# Side-chain swaps in a nanobody against an archaeal glutaredoxin domain

A loop leucine stands out on the target, a glutaredoxin domain-containing protein from Archaea: two tryptophans and a valine of the starting nanobody gather around it. All structures and outcomes here come from computational prediction, and none has been confirmed by experiment.

Target sequence: MDIRVYTTGVCPNCKQLKQALEKQNKTYQEVNMTTAEALTELNMNGVFTLSAPVLQIRNKFYTHDKLFRDNNLDINSLNNILSQEESA

Starting nanobody: QVQLVESGGGLVQPGGSLRLSCAASGFTFSDYTMTWVRQAPGKGPEWIAVINDDGSIGRTDSTKGRFTISRDNAKNTLYLQMTSLKPEDTALYYCAKPDESSDSHDGWYRGPGTQVTVSS

The predicted pose of the binder on its target:
């Protein structure tokens, strides 16, 4: 499963997402989203927010508002996303 | 202390032009990627243009090339040149820089913005 995590430099929410993926033994690529190249790629895929992190699994993108509630990672949402993409 | 202050907004008729400025202080401006974002009433924020520290740019397709981002590192100033303005461009426009503070929740520091209103 091809997983990318778009992050900024110091980002507590990004750390939560990365730690959750690592606890589930998921391999992912980390991409610095604070570049013209990364923001343009996100825009081309319909992601218009600057808010980090953004989770990409294959061709699907999950923005901060889909993953976090009150700056806490919603583990149930993440697990549902991972289960759906593993079954695809 | 990081500070971003936008200016140059206002009321303009359709087809008009504006140049927005973002005065930066409190950090080494030339080291950072900078962005312009707009937020129209009742909508979420929309990234519209970005410029890297080396001057390379990206922009959203939604403005169809009518907006050009630039920077003057000697003046610590970011610019957005807007042309052929349309009523749908009405929004609060603000600049943003990557926020390296541990207090950041989404990774970006934003200015208060300058209002652009396009109306006949």
């Amino acid at each position: 499963m091809d997983i990318r995590v778009y992050t900024t430099g110091v980002c507590p929410n990004c750390k939560q997402l990365k730690q959750a993926l690592e606890k589930q033994n998921k391999t992912y690529q980390e991409v610095n989203m604070t570049t013209a190249e990364a923001l343009t790629e996100l825009n081309m895929n319909g992601v218009f927010t600057l808010s980090a992190p953004v989770l990409q699994i294959r061709n699907k993108f999950y923005t901060h508002d889909k993953l976090f509630r009150d700056n806490n990672l919603d583990i149930n949402s993440l697990n549902n996303i991972l289960s759906q993409e593993e079954s695809a | 202390q990081v500070q971003l202050v936008e200016s140059g907004g206002g009321l303009v008729q359709p087809g008009g032009s504006l140049r927005l400025s973002c005065a930066a202080s409190g950090f080494t401006f030339s080291d950072y990627t900078m962005t312009w974002v707009r937020q129209a009433p009742g909508k979420g924020p929309e990234w519209i243009a970005v410029i890297n520290d080396d001057g390379s740019i990206g922009r959203t397709d939604s403005t169809k090339g009518r907006f050009t981002i630039s920077r003057d590192n000697a003046k610590n100033t970011l610019y957005l040149q807007m042309t052929s303005l349309k009523p749908e461009d009405t929004a609060l426009y603000y600049c943003a820089k990557p926020d390296e503070s541990s207090d950041s929740h989404d990774g970006w520091y934003r200015g208060p913005g300058t209002q652009v209103t396009v109306s006949s």

That leucine is target Leu50. Numbering runs sequentially along each chain and follows no antibody scheme. Every swap is made in the binder, on the parent sequence, meaning the best design so far.

## Design 1

Binder Pro98 rests on target Thr34, while its CDR3 neighbour Glu100 grazes target Val10. Would P98Q+E100I be expected to disrupt binding?

No, predicted binding looks undisturbed, and the parent sequence stays. The pose changes, however. Gln98 hydrogen-bonds to target Asn43 and the Phe48 backbone and touches Leu50, while Ile100 meets target Met33, Thr34, Leu39 and Leu50. These contacts may offset whatever the move costs.

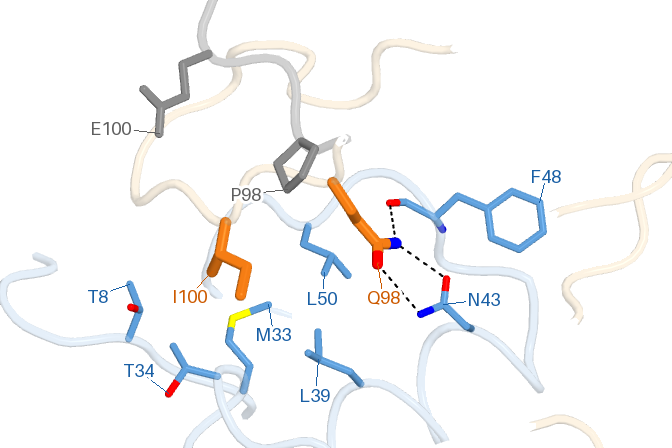
P98Q+E100I near target Thr34, Asn43 and Leu50, with the old binder overlaid on the new pose, old side chains gray, new ones orange and target residues blue. Only one of the repeated predictions is pictured each time, with dashes for its possible hydrogen bonds; the text goes by what most predictions agree on, which may be fewer bonds.

## Design 2

In CDR3, Asp106 touches and hydrogen-bonds to target Ser51 and pairs backbones with target Ala52; binder Gly107 skims target Thr8. In modelled binding, is D106R+G107Q an improvement or a regression?

A regression. No reliable pose emerges, perhaps because the longer side chains cannot fit this close approach.

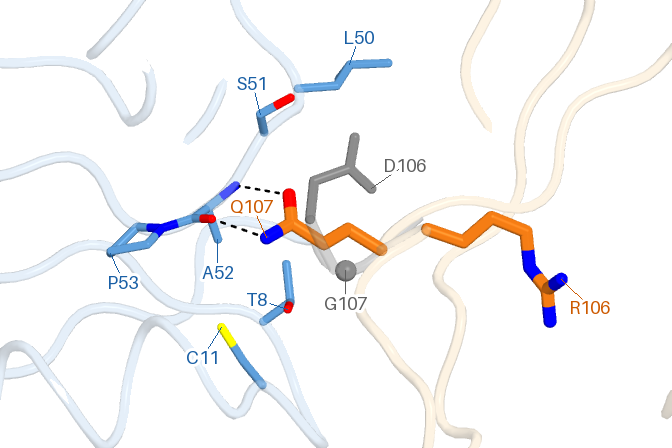
D106R+G107Q beside target Thr8, Ser51 and Ala52.

## Design 3

Asp53 in CDR2 has no consistent target contact, and Asp99 in CDR3 only brushes target Val10. If we make D53P+D99S, do we lose predicted affinity?

No, we gain a great deal in the prediction, and this becomes the parent sequence. Neither new residue adds a contact, but binder Thr35 now meets target Leu50, and binder His105 gains a backbone-to-backbone hydrogen bond with target Asn13. Altered loop shape or the removal of two negative charges may be responsible; neither swap can be credited alone.

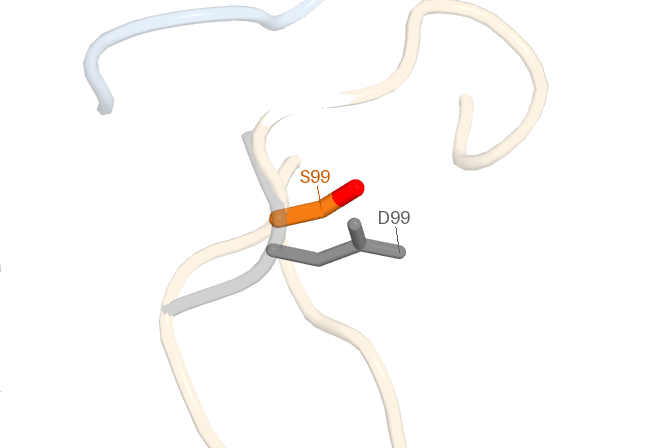
D99S, with no target residue near enough to draw.

## Design 4

Ile57 in CDR2 grazes target Ala36, and binder Asp106 holds target Ser51 and Ala52. Is I57F+D106K predicted to bind more tightly or more loosely than the parent sequence?

Far more loosely. Phe57 remains peripheral, while Lys106 touches Ser51 without either of the aspartate's hydrogen bonds. The contacts gained in design 3 also vanish, suggesting that the long, positive lysine unsettles CDR3.

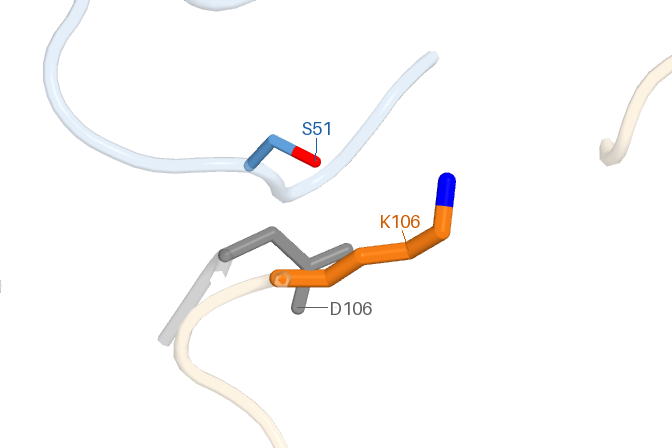
D106K beside target Ser51, with the old binder overlaid on the new pose.

## Design 5

In CDR3, Ser101 and Ser102 skim target Val10, and Ser102 also brushes target Pro12. Would S101D+S102N disrupt modelled binding?

No, it looks about the same, and the swaps are not kept. Asn102 settles against Pro12, apparently too little to tip the balance.

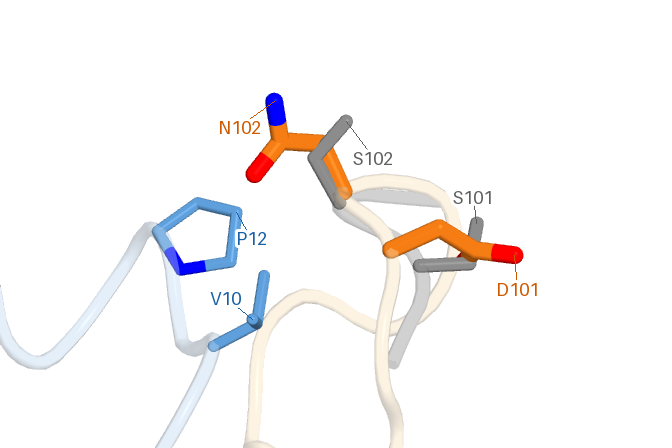
S101D+S102N near target Val10 and Pro12.

## Design 6

Ser56 in CDR2 lightly touches target Ala36 and Glu37, as binder Ser99 does target Val10. Is S56T+S99G a predicted improvement or regression?

A large regression. Both positions keep their faint contacts, which leaves the result unexplained. One possibility is that glycine makes CDR3 too flexible.

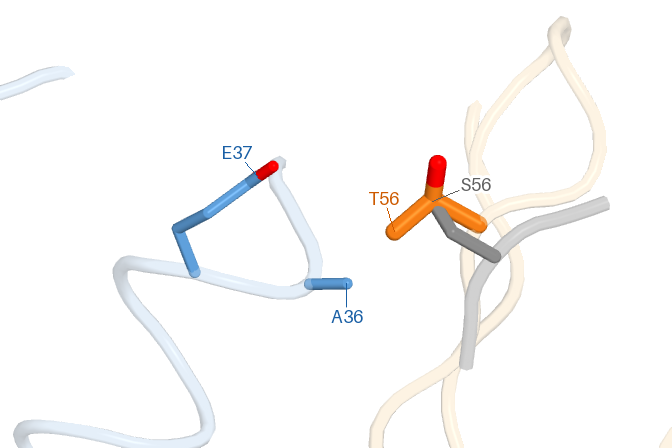
S56T near target Ala36 and Glu37.

## Design 7

Gly58 in CDR2 skirts target Ala36 and Thr40, while binder Asp106 bonds to target Ser51 and Ala52. Does G58L+D106E cost us predicted affinity?

Yes, it falls steeply, and no dependable pose remains. Glutamate keeps the charge but may reach too far, and leucine may lack room where glycine sat.

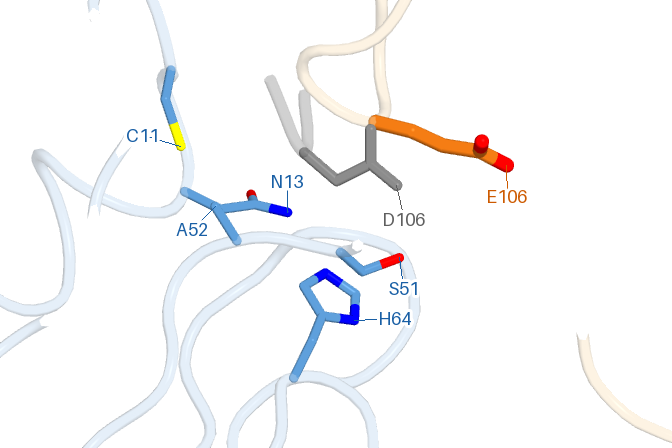
D106E overlaid on the parent pose, near target Ser51 and Ala52.

## Design 8

In CDR3, His105 bonds through its backbone to target Asn13 and leans on target Asn71. Binder Pro98 meets target Thr34, and binder Ser101 grazes target Val10. Is P98A+S101G+H105G modelled as a tighter or a looser binder?

Much looser, with no trustworthy placement. Losing a proline and adding two glycines probably leaves the loop too mobile.

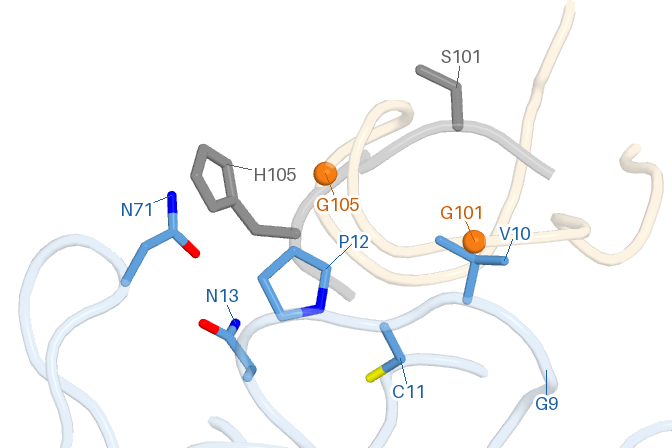
S101G+H105G overlaid on the parent pose, near target Val10, Asn13 and Asn71.

## Design 9

Binder Glu100 hardly reaches target Val10, whereas binder Asp106 sits against target Ser51. Would E100L+D106G disrupt predicted binding?

Yes, severely, and the pose becomes uncertain. Removing the side chain that bonds to Ser51 is a likely cause, though Leu100 may contribute.

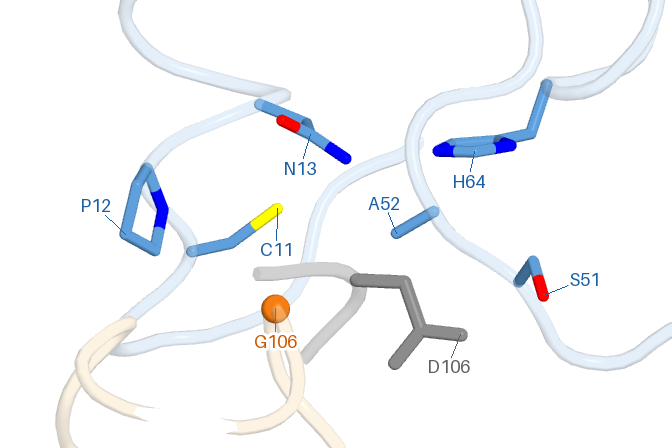
D106G overlaid on the parent pose, beside target Ser51 and Ala52.

## Design 10

Thr35 in CDR1 touches target Leu50, while binder His105 and Asp106 engage target Asn13, Asn71, Ser51 and Ala52. For computed binding, is T35W+H105L+D106L a step forward or back?

A long step back, without a reliable pose. Tryptophan may crowd Leu50, and the leucines put hydrocarbon beside polar partners.

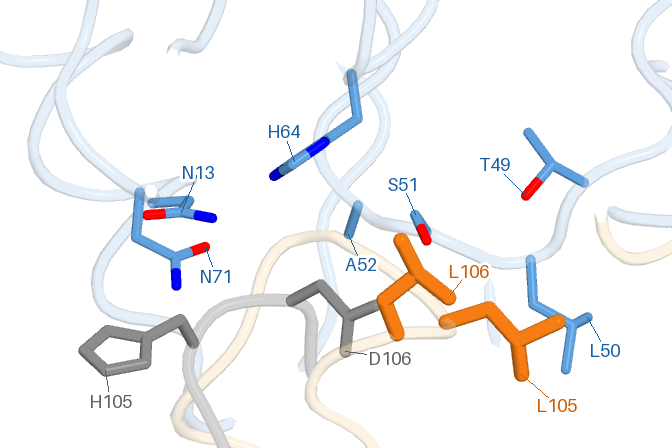
H105L+D106L overlaid on the parent pose, near target Asn13, Ser51 and Asn71.

## Design 11

Binder Ser101 and Ser102 still lie at the fringe of the target's Val10 and Pro12 patch. If we make S101N+S102E, do we lose modelled affinity?

No, we gain it, and this becomes the parent sequence. Asn101 only grazes Val10, but Glu102 lies on Pro12 and forms a salt bridge with target Lys15. Asn102 reached Pro12 without benefit in design 5, so the charge may be what helps, although position 101 differs too.

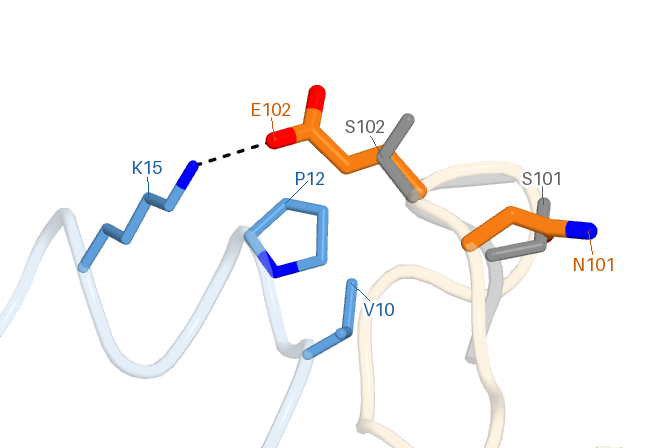
S101N+S102E with target Val10, Pro12 and Lys15.

## Design 12

Binder Thr35 rests on target Leu50, and binder Gly58 skims target Ala36 and Thr40. Is T35L+G58A expected to bind more tightly or more loosely?

Far more loosely. Yet Leu35 reaches target Leu39 as well as Leu50, and Ala58 presses on Ala36. The added contacts do not explain the loss; the extra bulk may strain an already snug fit.

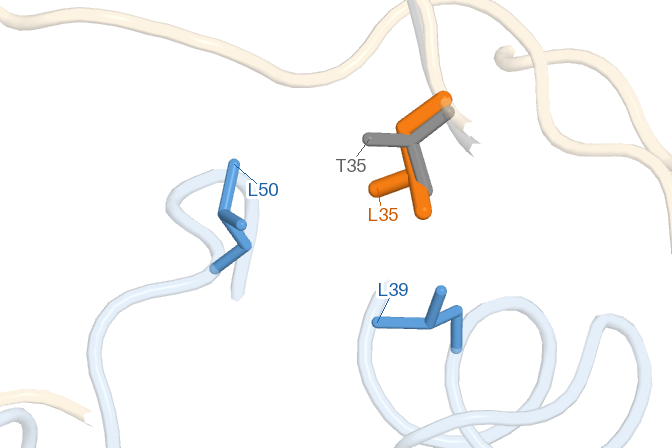
T35L beside target Leu39 and Leu50.

## Design 13

In CDR3, Ser99 brushes target Val10, and Ser104 brushes target Val10 and Pro12. Would S99N+S104D disrupt computed binding?

Yes, badly, leaving no credible pose. Such faint contacts offer little explanation, but together with design 6 this suggests that Ser99 supports the loop's shape.

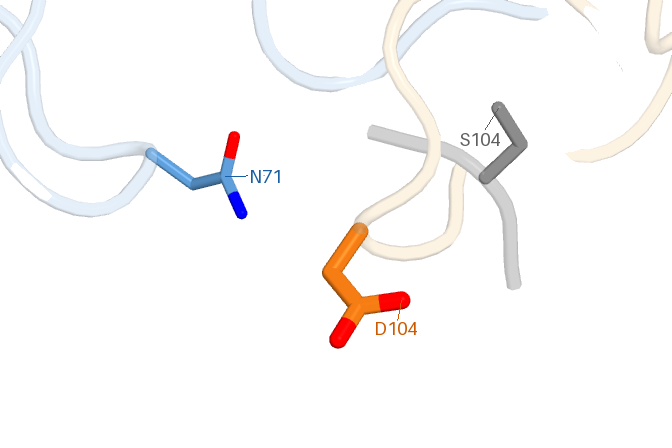
S104D overlaid on the parent pose, near target Asn71.

## Design 14

Binder Ser99 grazes target Val10, and binder His105 spans target Asn13 and Asn71. Is S99M+H105T an improvement or a regression in predicted binding?

A large regression, with the placement unresolved. Methionine may be too bulky for the loop, and branched threonine may disturb the backbone bonding to Asn13.

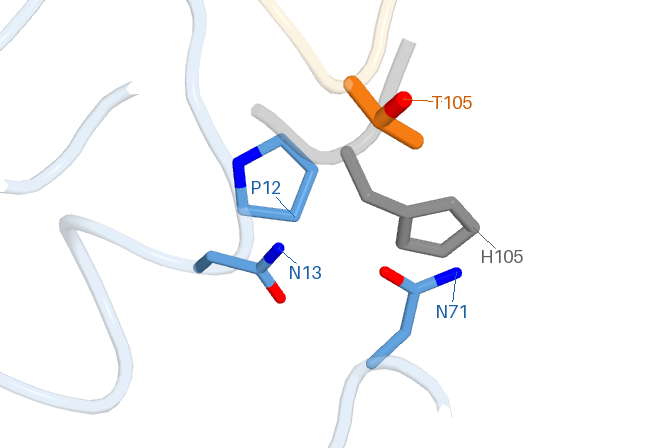
H105T near target Pro12, Asn13 and Asn71.

## Design 15

Binder Pro98 sits on target Thr34, and binder His105 contacts target Asn13 and Asn71. Do we give up predicted affinity with P98S+H105Y?

Yes, it drops sharply, and no firm pose appears. Serine lacks proline's rigidity and tyrosine is larger than histidine, so either could misalign CDR3.

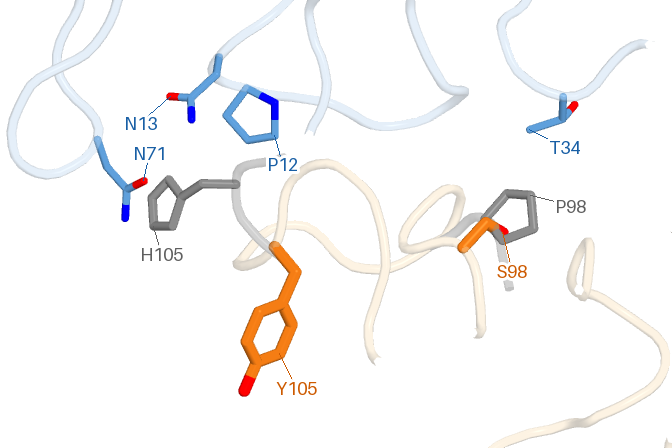
P98S+H105Y with target Asn13, Thr34 and Asn71.

## Design 16

Thr33 in CDR1 touches target Thr34 and hydrogen-bonds to its backbone. Binder Ser56 skims target Ala36 and Glu37, and binder Ser104 skims target Val10 and Pro12. Is T33V+S56I+S104D predicted to be a tighter or a looser binder?

Tighter, and the swaps are kept. Val33 stays against Thr34 without the hydrogen bond, while Ile56 and Asp104 remain marginal. Binder Arg110 gains a hydrogen bond to target Ser51, and the Glu102 salt bridge disappears, so that bridge seems dispensable. A subtle reseating may explain the gain. Tolerance at positions 56 and 104 also points to losing Ser99 as the trouble in designs 6 and 13.

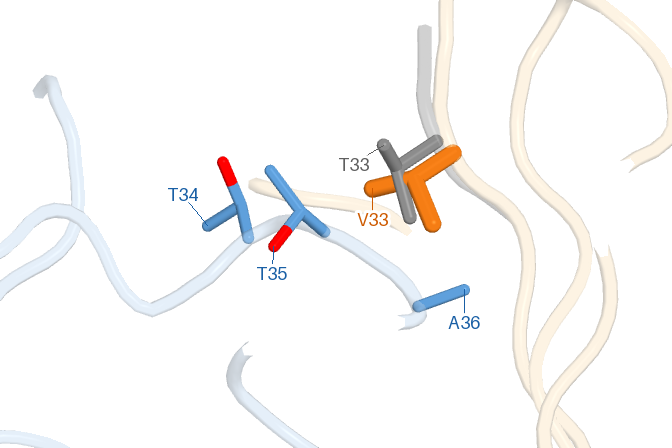
T33V beside target Thr34, Thr35 and Ala36.

## What does this target want from a binder?

Design 16 is the best overall, with far better predicted binding than the start. It carries T33V+D53P+S56I+D99S+S101N+S102E+S104D.

Final nanobody: QVQLVESGGGLVQPGGSLRLSCAASGFTFSDYVMTWVRQAPGKGPEWIAVINPDGIIGRTDSTKGRFTISRDNAKNTLYLQMTSLKPEDTALYYCAKPSENEDDHDGWYRGPGTQVTVSS

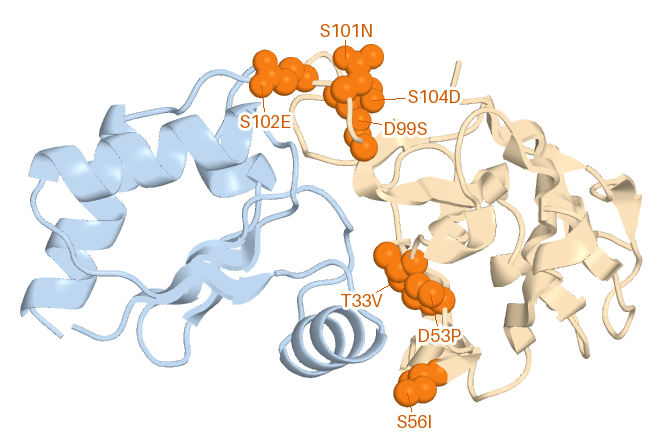
The final complex, with the target pale blue, the binder pale orange and side chains that differ from the start as orange spheres.

The predictions favor hydrophobic cover for target Leu39 and Leu50, supplied by binder Val37, Trp47, Val50 and Trp108. Nearby, binder Asn52 hydrogen-bonds to target Ala36 and Glu37, and binder Thr60 to target Asn43. None of these positions is varied, so their roles rest on the modelled structure alone.

In CDR3, the predictions favor a short acidic Asp106 at target Ser51, His105 between target Asn13 and Asn71, Pro98 on target Thr34, and a small polar Ser99, which arrives together with Pro53. Elsewhere there is more freedom: valine suits binder position 33, glutamate suits 102, and 56, 101 and 104 accept change.

They disfavor added bulk at binder Thr35 and Gly58, and every tested replacement of Ser99, His105 or Asp106. Because the swaps always come in groups, each of these single-position preferences remains an inference.